# Substitutions in a minibinder against a PIN family toxin

The target is a putative toxin-antitoxin system toxin component of the PIN family, from Pseudomonadota.

Target sequence: MRVVADTNTIVSALLWQGSPHQLIAAIQDYPIAFYTSRVLLDELADVLPRKKLAKAVQAIGKTPAQLVAEYEGFVNLVTPGSIRRVVRDRDDDAVLACAIAAAADLIVSGDAHLLNLKSFHRIPIVSAGEALARITKASAGT

Starting binder sequence: PELSDEELLRRAAEHQAEFERIFGMPLRPTGPEAEQKLAVFELFLAKQAKRRGRPIEEVDREFDRFVAAYRRRARQ

Computed backbone of the complex, before any changes:
Amino acid sequence: MRVVADTNTIVSALLWQGSPHQLIAAIQDYPIAFYTSRVLLDELADVLPRKKLAKAVQAIGKTPAQLVAEYEGFVNLVTPGSIRRVVRDRDDDAVLACAIAAAADLIVSGDAHLLNLKSFHRIPIVSAGEALARITKASAGT
Amino acid sequence: PELSDEELLRRAAEHQAEFERIFGMPLRPTGPEAEQKLAVFELFLAKQAKRRGRPIEEVDREFDRFVAAYRRRARQ
């Protein structure tokens, strides 16, 4: 199963142990792989050093650069092609473009704007909790 | 003009509902990982506000006041 997650979901996964963290941790037990692009990695690297996150990042005991490097170490990099503009936020377009390039099975986001699309080119857009439910259910049905 | 503390607290129910929708758990002003949860939640709210054309500085200020008011209520 090939998964692309938006940047805020990855930030959440790196900083505390909620559903986004559990989804990344599921790599250990389930046949899932995460995909990203250079644009999405650059966005993550821009967000993590922001002053509003400084206390949260320091509580982890790592630098923003270390967190990005750890994420980069287990994700698969793809190079997206052009897509037609689907949403008005260019950061959201980067997630959708990455999903096409990765041939993703799921797009994971907590952003209501993306979630309200329900799917993009037949790729479902779901929350981290729904992604976990789908992964777990698929395994139980084997 | 800035929103009153009462208006910010009225929005607290909306924020709790939105946090629960995103993360599948209740928002709490204190407790384990509260700083991480609040900081990450602000990122989601800021993205929503950017889509509506709101200045980032306004969103940051309102969230800080929300957190302060939310924590005062929790101590009472």

All structures and binding outcomes here are computed predictions, with no experimental measurements behind them.

## The surface around target Trp16

Is changing binder glutamine 36 to alanine beneficial, detrimental or neutral?

It is predicted to be neutral. Gln36, in the binder's second helix, lies against target Leu15, Trp16 and Ala56, whereas alanine only grazes Ala56. New contacts elsewhere, including binder Ala39 against target Leu53, may offset the loss. The starting design is kept.

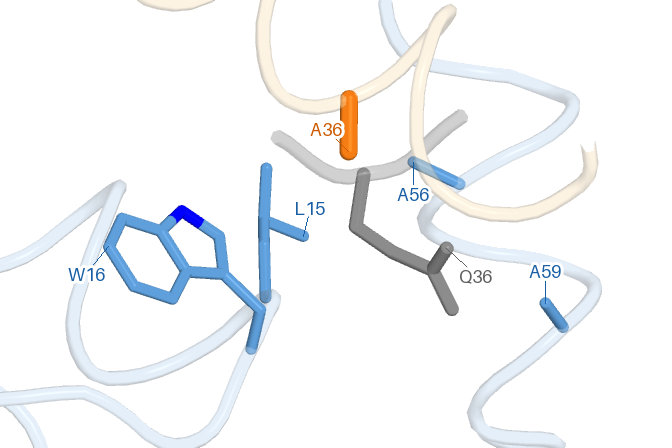
Glutamine 36 to alanine, with the old side chain gray, the new one orange, and target Leu15, Trp16, Ala56 and Ala59 blue. Only one of the repeated predictions is pictured each time, with dashes for its possible hydrogen bonds; a bond that most other predictions lack is treated as absent in the text.

How does changing binder phenylalanine 23 to tyrosine affect recognition of the target?

Recognition is predicted to improve. Phe23, in the first helix, rests on target Ser12, Trp16 and Pro20. Tyrosine sits against Ser12 and Gly110 and hydrogen-bonds to the Gly110 backbone. Adding a polar group while keeping the ring plausibly helps in this setting. This mutant becomes the best design so far.

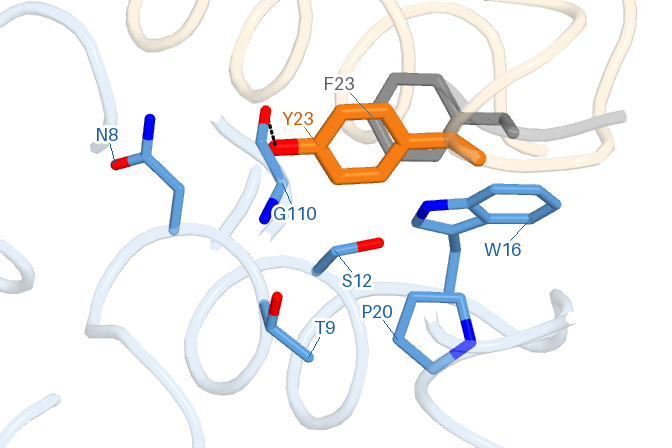
Phenylalanine 23 to tyrosine, beside target Ser12, Trp16, Pro20 and Gly110.

Does the binder gain affinity from glutamine 36 to glycine, valine 40 to alanine and glutamate 42 to tyrosine together?

No, predicted affinity is about unchanged. Along the second helix, Gly36 makes only glancing contact, Ala40 trades target Ser12 for Trp16, and Tyr42 meets target Lys52 and Leu53 without glutamate's salt bridge to Lys52. Binder Tyr23 loses its hydrogen bond while binder Glu33 gains one to the target Gln17 backbone, so gains and losses may cancel. The substitutions are not kept.

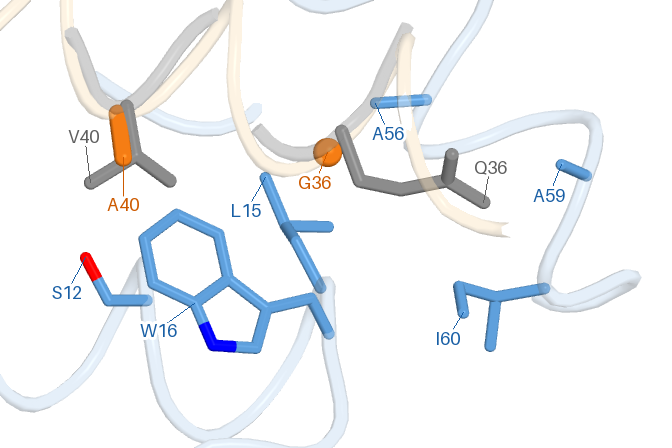
Glutamine 36 to glycine and valine 40 to alanine, near target Ser12, Leu15, Trp16 and Ala56.

With glutamine 36 to isoleucine, glutamine 48 to valine and aspartate 60 to glutamate, does the binder become less sticky?

Yes, it is predicted to be far less sticky, and the mutant is dropped. Previously, Gln36 touched target Leu15 and Ala56, Gln48 brushed Ala112, and Asp60 paired with Lys52. The mutant cannot be placed reliably, so its contacts are unknown. Isoleucine and valine branch near the backbone and may strain the second helix, but no single substitution can be blamed.

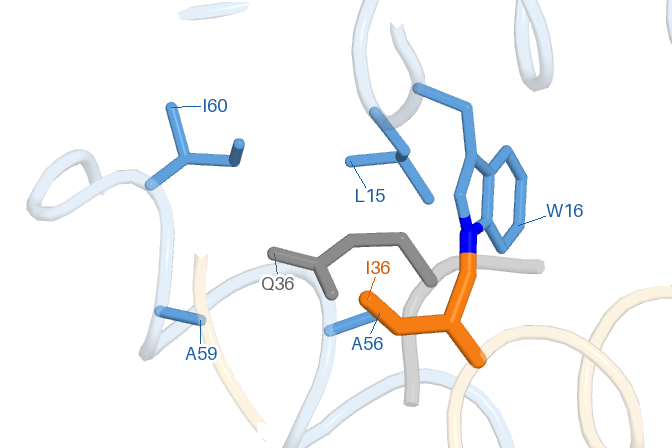
Glutamine 36 to isoleucine, with target Leu15, Trp16, Ala56 and Ile60.

## The edges of the interface

What does changing binder histidine 15 to phenylalanine do to complex formation?

Complex formation is predicted to be disfavoured. Neither side chain at this first-helix position stays in contact with the target. Binder Leu43 loses its contact with target Leu53, which suggests an indirect effect, though the contacts do not reveal a cause. His15 stays in the best design so far.

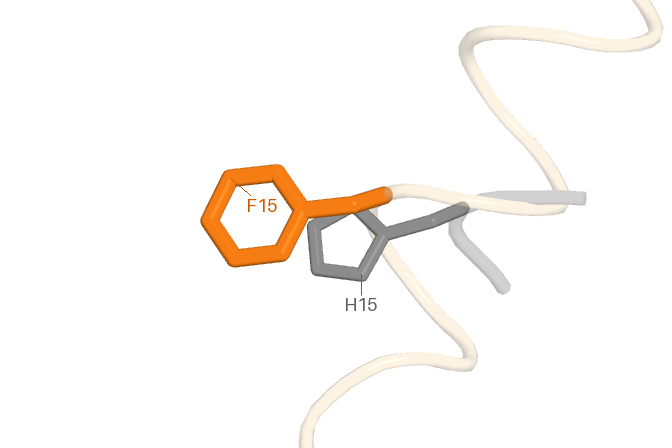
Histidine 15 to phenylalanine, with no target residue close enough to draw.

Is changing binder glutamate 35 to aspartate affinity-enhancing, affinity-reducing or affinity-neutral?

It is modelled as affinity-neutral. Glu35, in the second helix, lies against target Lys55, and the shorter aspartate keeps that contact and adds a salt bridge. Pairing charges costs them some favourable contact with water, which may cancel the benefit. The substitution is set aside.

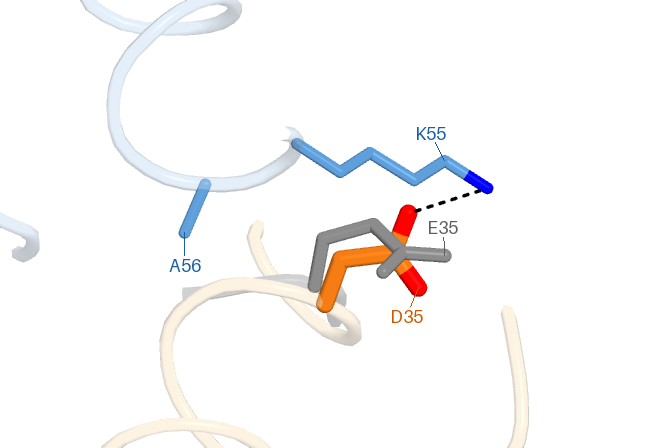
Glutamate 35 to aspartate, beside target Lys55 and Ala56.

Taken together, are methionine 25 to alanine, glutamate 42 to serine and arginine 54 to valine beneficial, detrimental or neutral for the binder?

They are predicted to be strongly beneficial. Loop residue Ala25 still touches target Trp16, Ser42 gives up the salt bridge to target Lys52, and loop position 54 has no lasting contact either way. Binder Glu33 now reaches target Trp16 and the Gln17 backbone, and binder Ala39 meets target Leu53. Smaller side chains may let the surfaces settle together, although these contacts have also appeared in neutral mutants. All three substitutions are carried forward, their separate shares unknown.

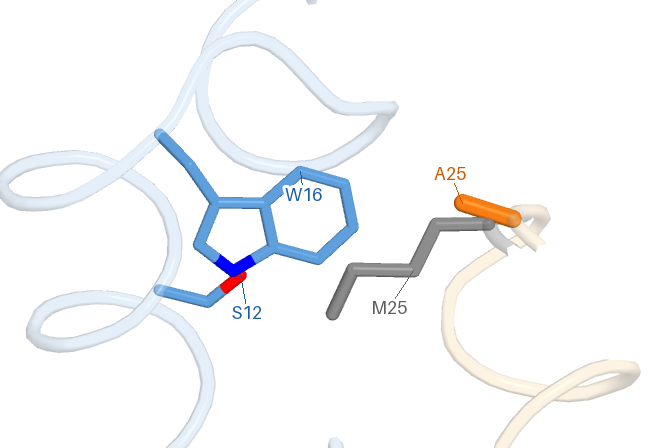
Methionine 25 to alanine, near target Ser12 and Trp16.

## The target's acidic patch and the binder's periphery

How is recognition affected by changing binder glutamine 36 to alanine, valine 40 to alanine and lysine 47 to arginine?

Predicted recognition looks essentially the same. Lys47, in the second helix, pairs with target Asp91 and Asp92, while arginine's broader charged group reaches target Glu43, Asp89 and Asp91. Meanwhile Ala36 loses target Ala56 and Ile60, and Ala40 only skims Ser12 and Trp16. Wider charge pairing may balance thinner packing. The best design so far stands.

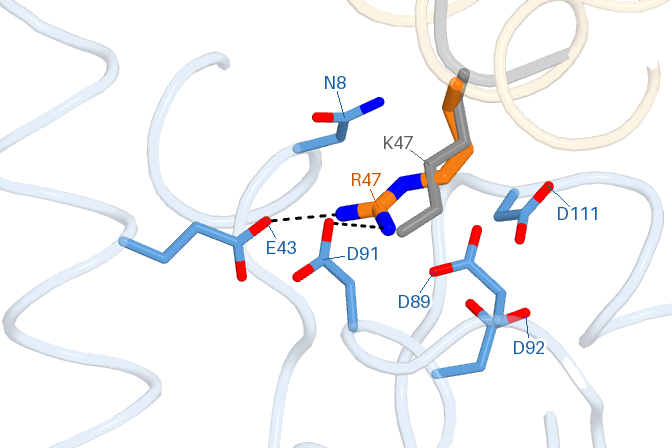
Lysine 47 to arginine, among target Glu43, Asp89, Asp91, Asp92 and Asp111.

Is binder glutamine 48 to arginine a gain-of-affinity substitution?

No, computed affinity stays about level. Gln48, in the second helix, scarcely reaches target Ala112, and arginine finds no stable partner. An extra positive charge apparently offers little when it does not engage the target's acidic residues. Gln48 is retained.

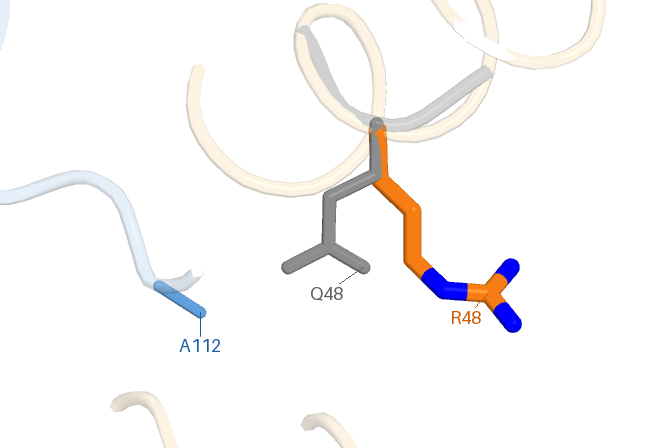
Glutamine 48 to arginine, near target Ala112.

Does the binder become less sticky with tyrosine 23 to methionine, valine 40 to tyrosine and arginine 51 to tyrosine?

Yes, it is expected to be much less sticky. Met23 loses the ring's contacts with target Ser12, Trp16, Pro20 and Gly110. Tyr51 hydrogen-bonds to target Asp92 but cannot replace arginine's salt bridges to Asp89, Asp92 and Asp111. Bulky Tyr40 reaches beyond target Ser12 to Asn8 and Trp16. The binder shifts, and its Ala25 and Glu33 leave Trp16. Any of the substitutions could contribute, and none is kept.

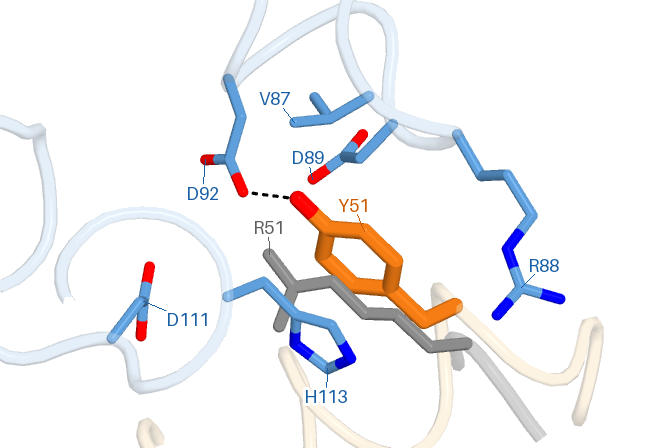
Arginine 51 to tyrosine, with target Asp89, Asp92, Asp111 and His113.

What happens to complex formation on changing binder histidine 15 to phenylalanine, glutamine 16 to glutamate and arginine 28 to glutamine?

It is predicted to be favoured. These positions, in the first helix and following loop, make no persistent target contact before or after. Binder Phe19 gains target Trp16 while binder Ile22 loses target Ala112, which does not clearly explain the result. Since Phe15 alone was unfavourable earlier, either its effect depends on context or its companions outweigh it. This mutant becomes the best design so far.

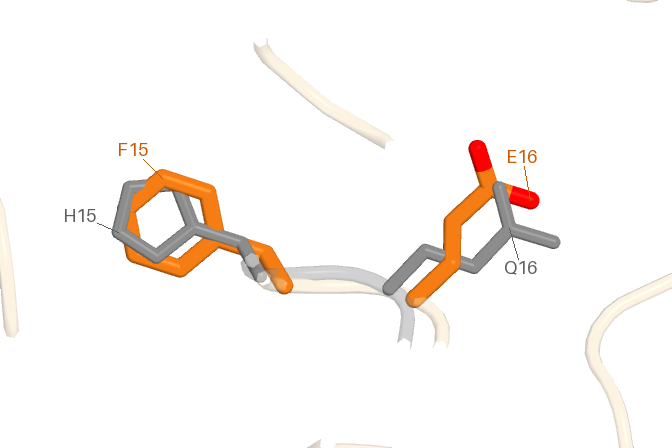
Histidine 15 to phenylalanine and glutamine 16 to glutamate, with no target residue near enough to show.

## Along the binder's second helix

Are binder leucine 43 to asparagine, phenylalanine 44 to leucine and lysine 50 to arginine jointly affinity-enhancing, affinity-reducing or affinity-neutral?

They are predicted to be sharply affinity-reducing. Leu43 nestles against target Val11, Val47 and Leu53, whereas polar asparagine hydrogen-bonds to target Arg50 instead. Position 44 moves from target Ala112 to Asn8 and Asp111, and binder position 50 loses its salt bridge to Asp91. Binder Tyr23 also releases target Gly110. Vacating the hydrophobic patch is a plausible cause, though it is not tested alone. The mutant is discarded.

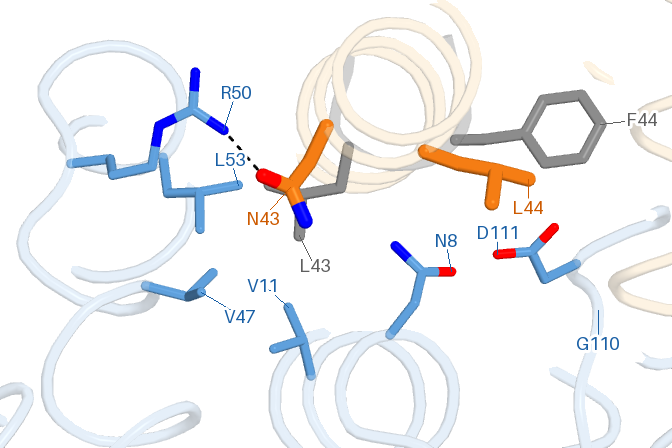
Leucine 43 to asparagine and phenylalanine 44 to leucine, with target Val11, Val47, Arg50, Leu53 and Asp111.

Which label fits binder tyrosine 23 to phenylalanine, serine 42 to alanine and glutamine 48 to histidine: beneficial, detrimental or neutral?

The prediction is neutral. Phe23 lacks the hydrogen bond to target Gly110 but preserves the ring's packing and a backbone hydrogen bond with target Ser19. Positions 42 and 48 make little or no contact in either form. The ring may therefore matter more than its hydroxyl here. These substitutions are not adopted.

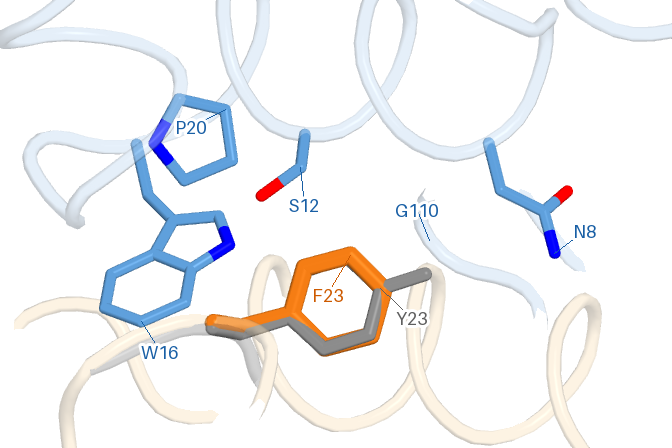
Tyrosine 23 to phenylalanine, beside target Asn8, Ser12, Trp16, Pro20 and Gly110.

How well does the binder recognise the target after changing its lysine 50 to histidine?

About equally well, by prediction. Lys50 forms a salt bridge with target Asp91, while the shorter, mostly uncharged histidine merely brushes Asp89. That bridge seems dispensable, perhaps because binder Lys47 and Arg51 already engage the acidic patch. Lys50 remains.

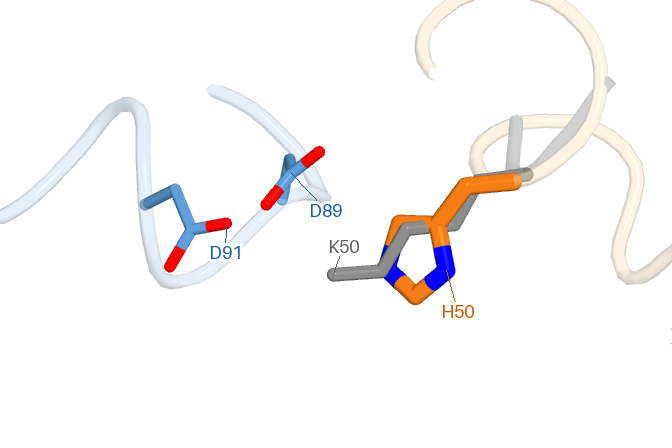
Lysine 50 to histidine, near target Asp89 and Asp91.

## The binder's third helix and target Lys52

Does the binder gain affinity from tyrosine 23 to threonine, glutamine 36 to tyrosine and aspartate 64 to lysine?

No, predicted affinity falls steeply, and the mutant is rejected. No dependable model of the complex emerges, so only the old contacts offer clues. Threonine removes the ring beside target Trp16 and Pro20, tyrosine may crowd target Leu15 and Ala56, and lysine could repel target Lys52, the partner of Asp64. Their effects cannot be separated.

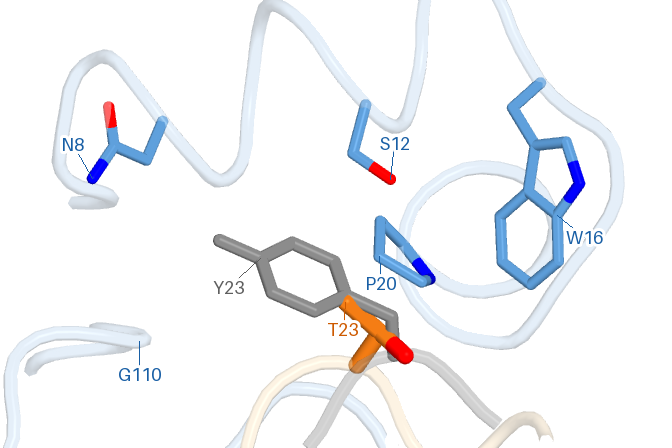
Tyrosine 23 to threonine, with target Ser12, Trp16, Pro20 and Gly110.

With only aspartate 64 to tyrosine, does the binder become less sticky?

Yes, it is modelled as far less sticky. The salt bridge to target Lys52 disappears, and tyrosine finds no lasting contact. In the binder's first helix, Ile22 also loses target Leu115 and Tyr23 loses target Gly110. This suggests that Asp64 helps position the whole binder, and it is retained.

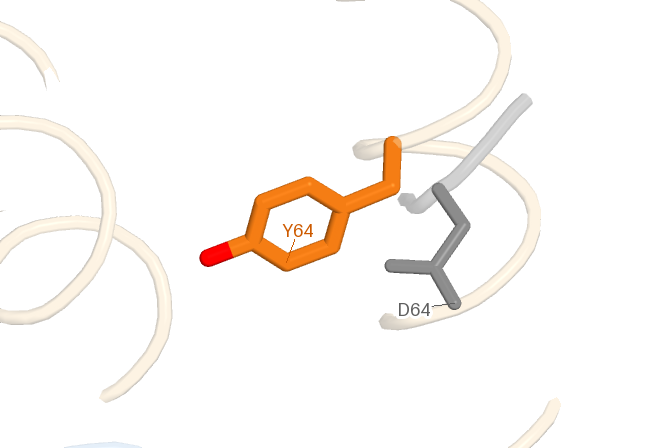
Aspartate 64 to tyrosine, with the old binder laid onto the new pose and no target residue close enough to draw.

## The whole interface

Which design is best overall?

It combines phenylalanine 23 to tyrosine, methionine 25 to alanine, glutamate 42 to serine, arginine 54 to valine, histidine 15 to phenylalanine, glutamine 16 to glutamate and arginine 28 to glutamine. It is predicted to bind far better than the starting design, with a confidently modelled interface.

Final binder sequence: PELSDEELLRRAAEFEAEFERIYGAPLQPTGPEAEQKLAVFSLFLAKQAKRRGVPIEEVDREFDRFVAAYRRRARQ

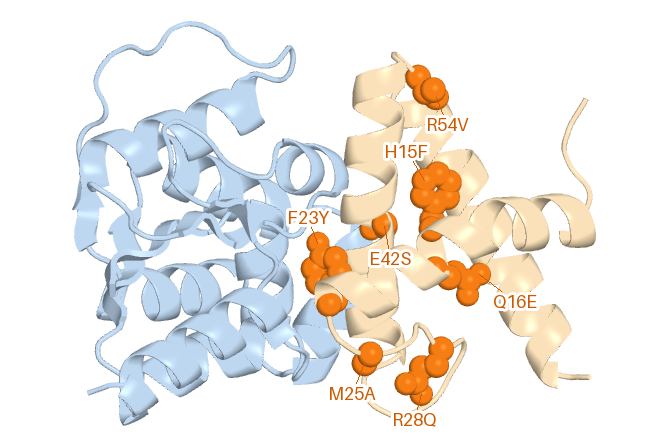
The final complex, with the target pale blue, the binder pale orange and the side chains that differ from the start as orange spheres.

What does this target want from a binder?

The predictions favour an aromatic ring at binder position 23 against target Ser12, Trp16, Pro20 and Gly110, a hydrophobic residue at 43 against Val11, Val47 and Leu53, and an acidic residue at 64 facing Lys52. The favoured designs also keep positive charges at binder positions 47 and 51 beside the target's aspartates, and small side chains at 25 and 42. Of these positions, only 23 and 64 are tested singly.

Binder positions 35, 36, 48 and 50 each tolerate a substitution without predicted gain. The changes to avoid are tyrosine at 64 and, judging less certainly from combined mutants, lysine at 64, loss of the ring at 23, a polar residue at 43, loss of charge at 51, and bulky replacements at 36 or 40.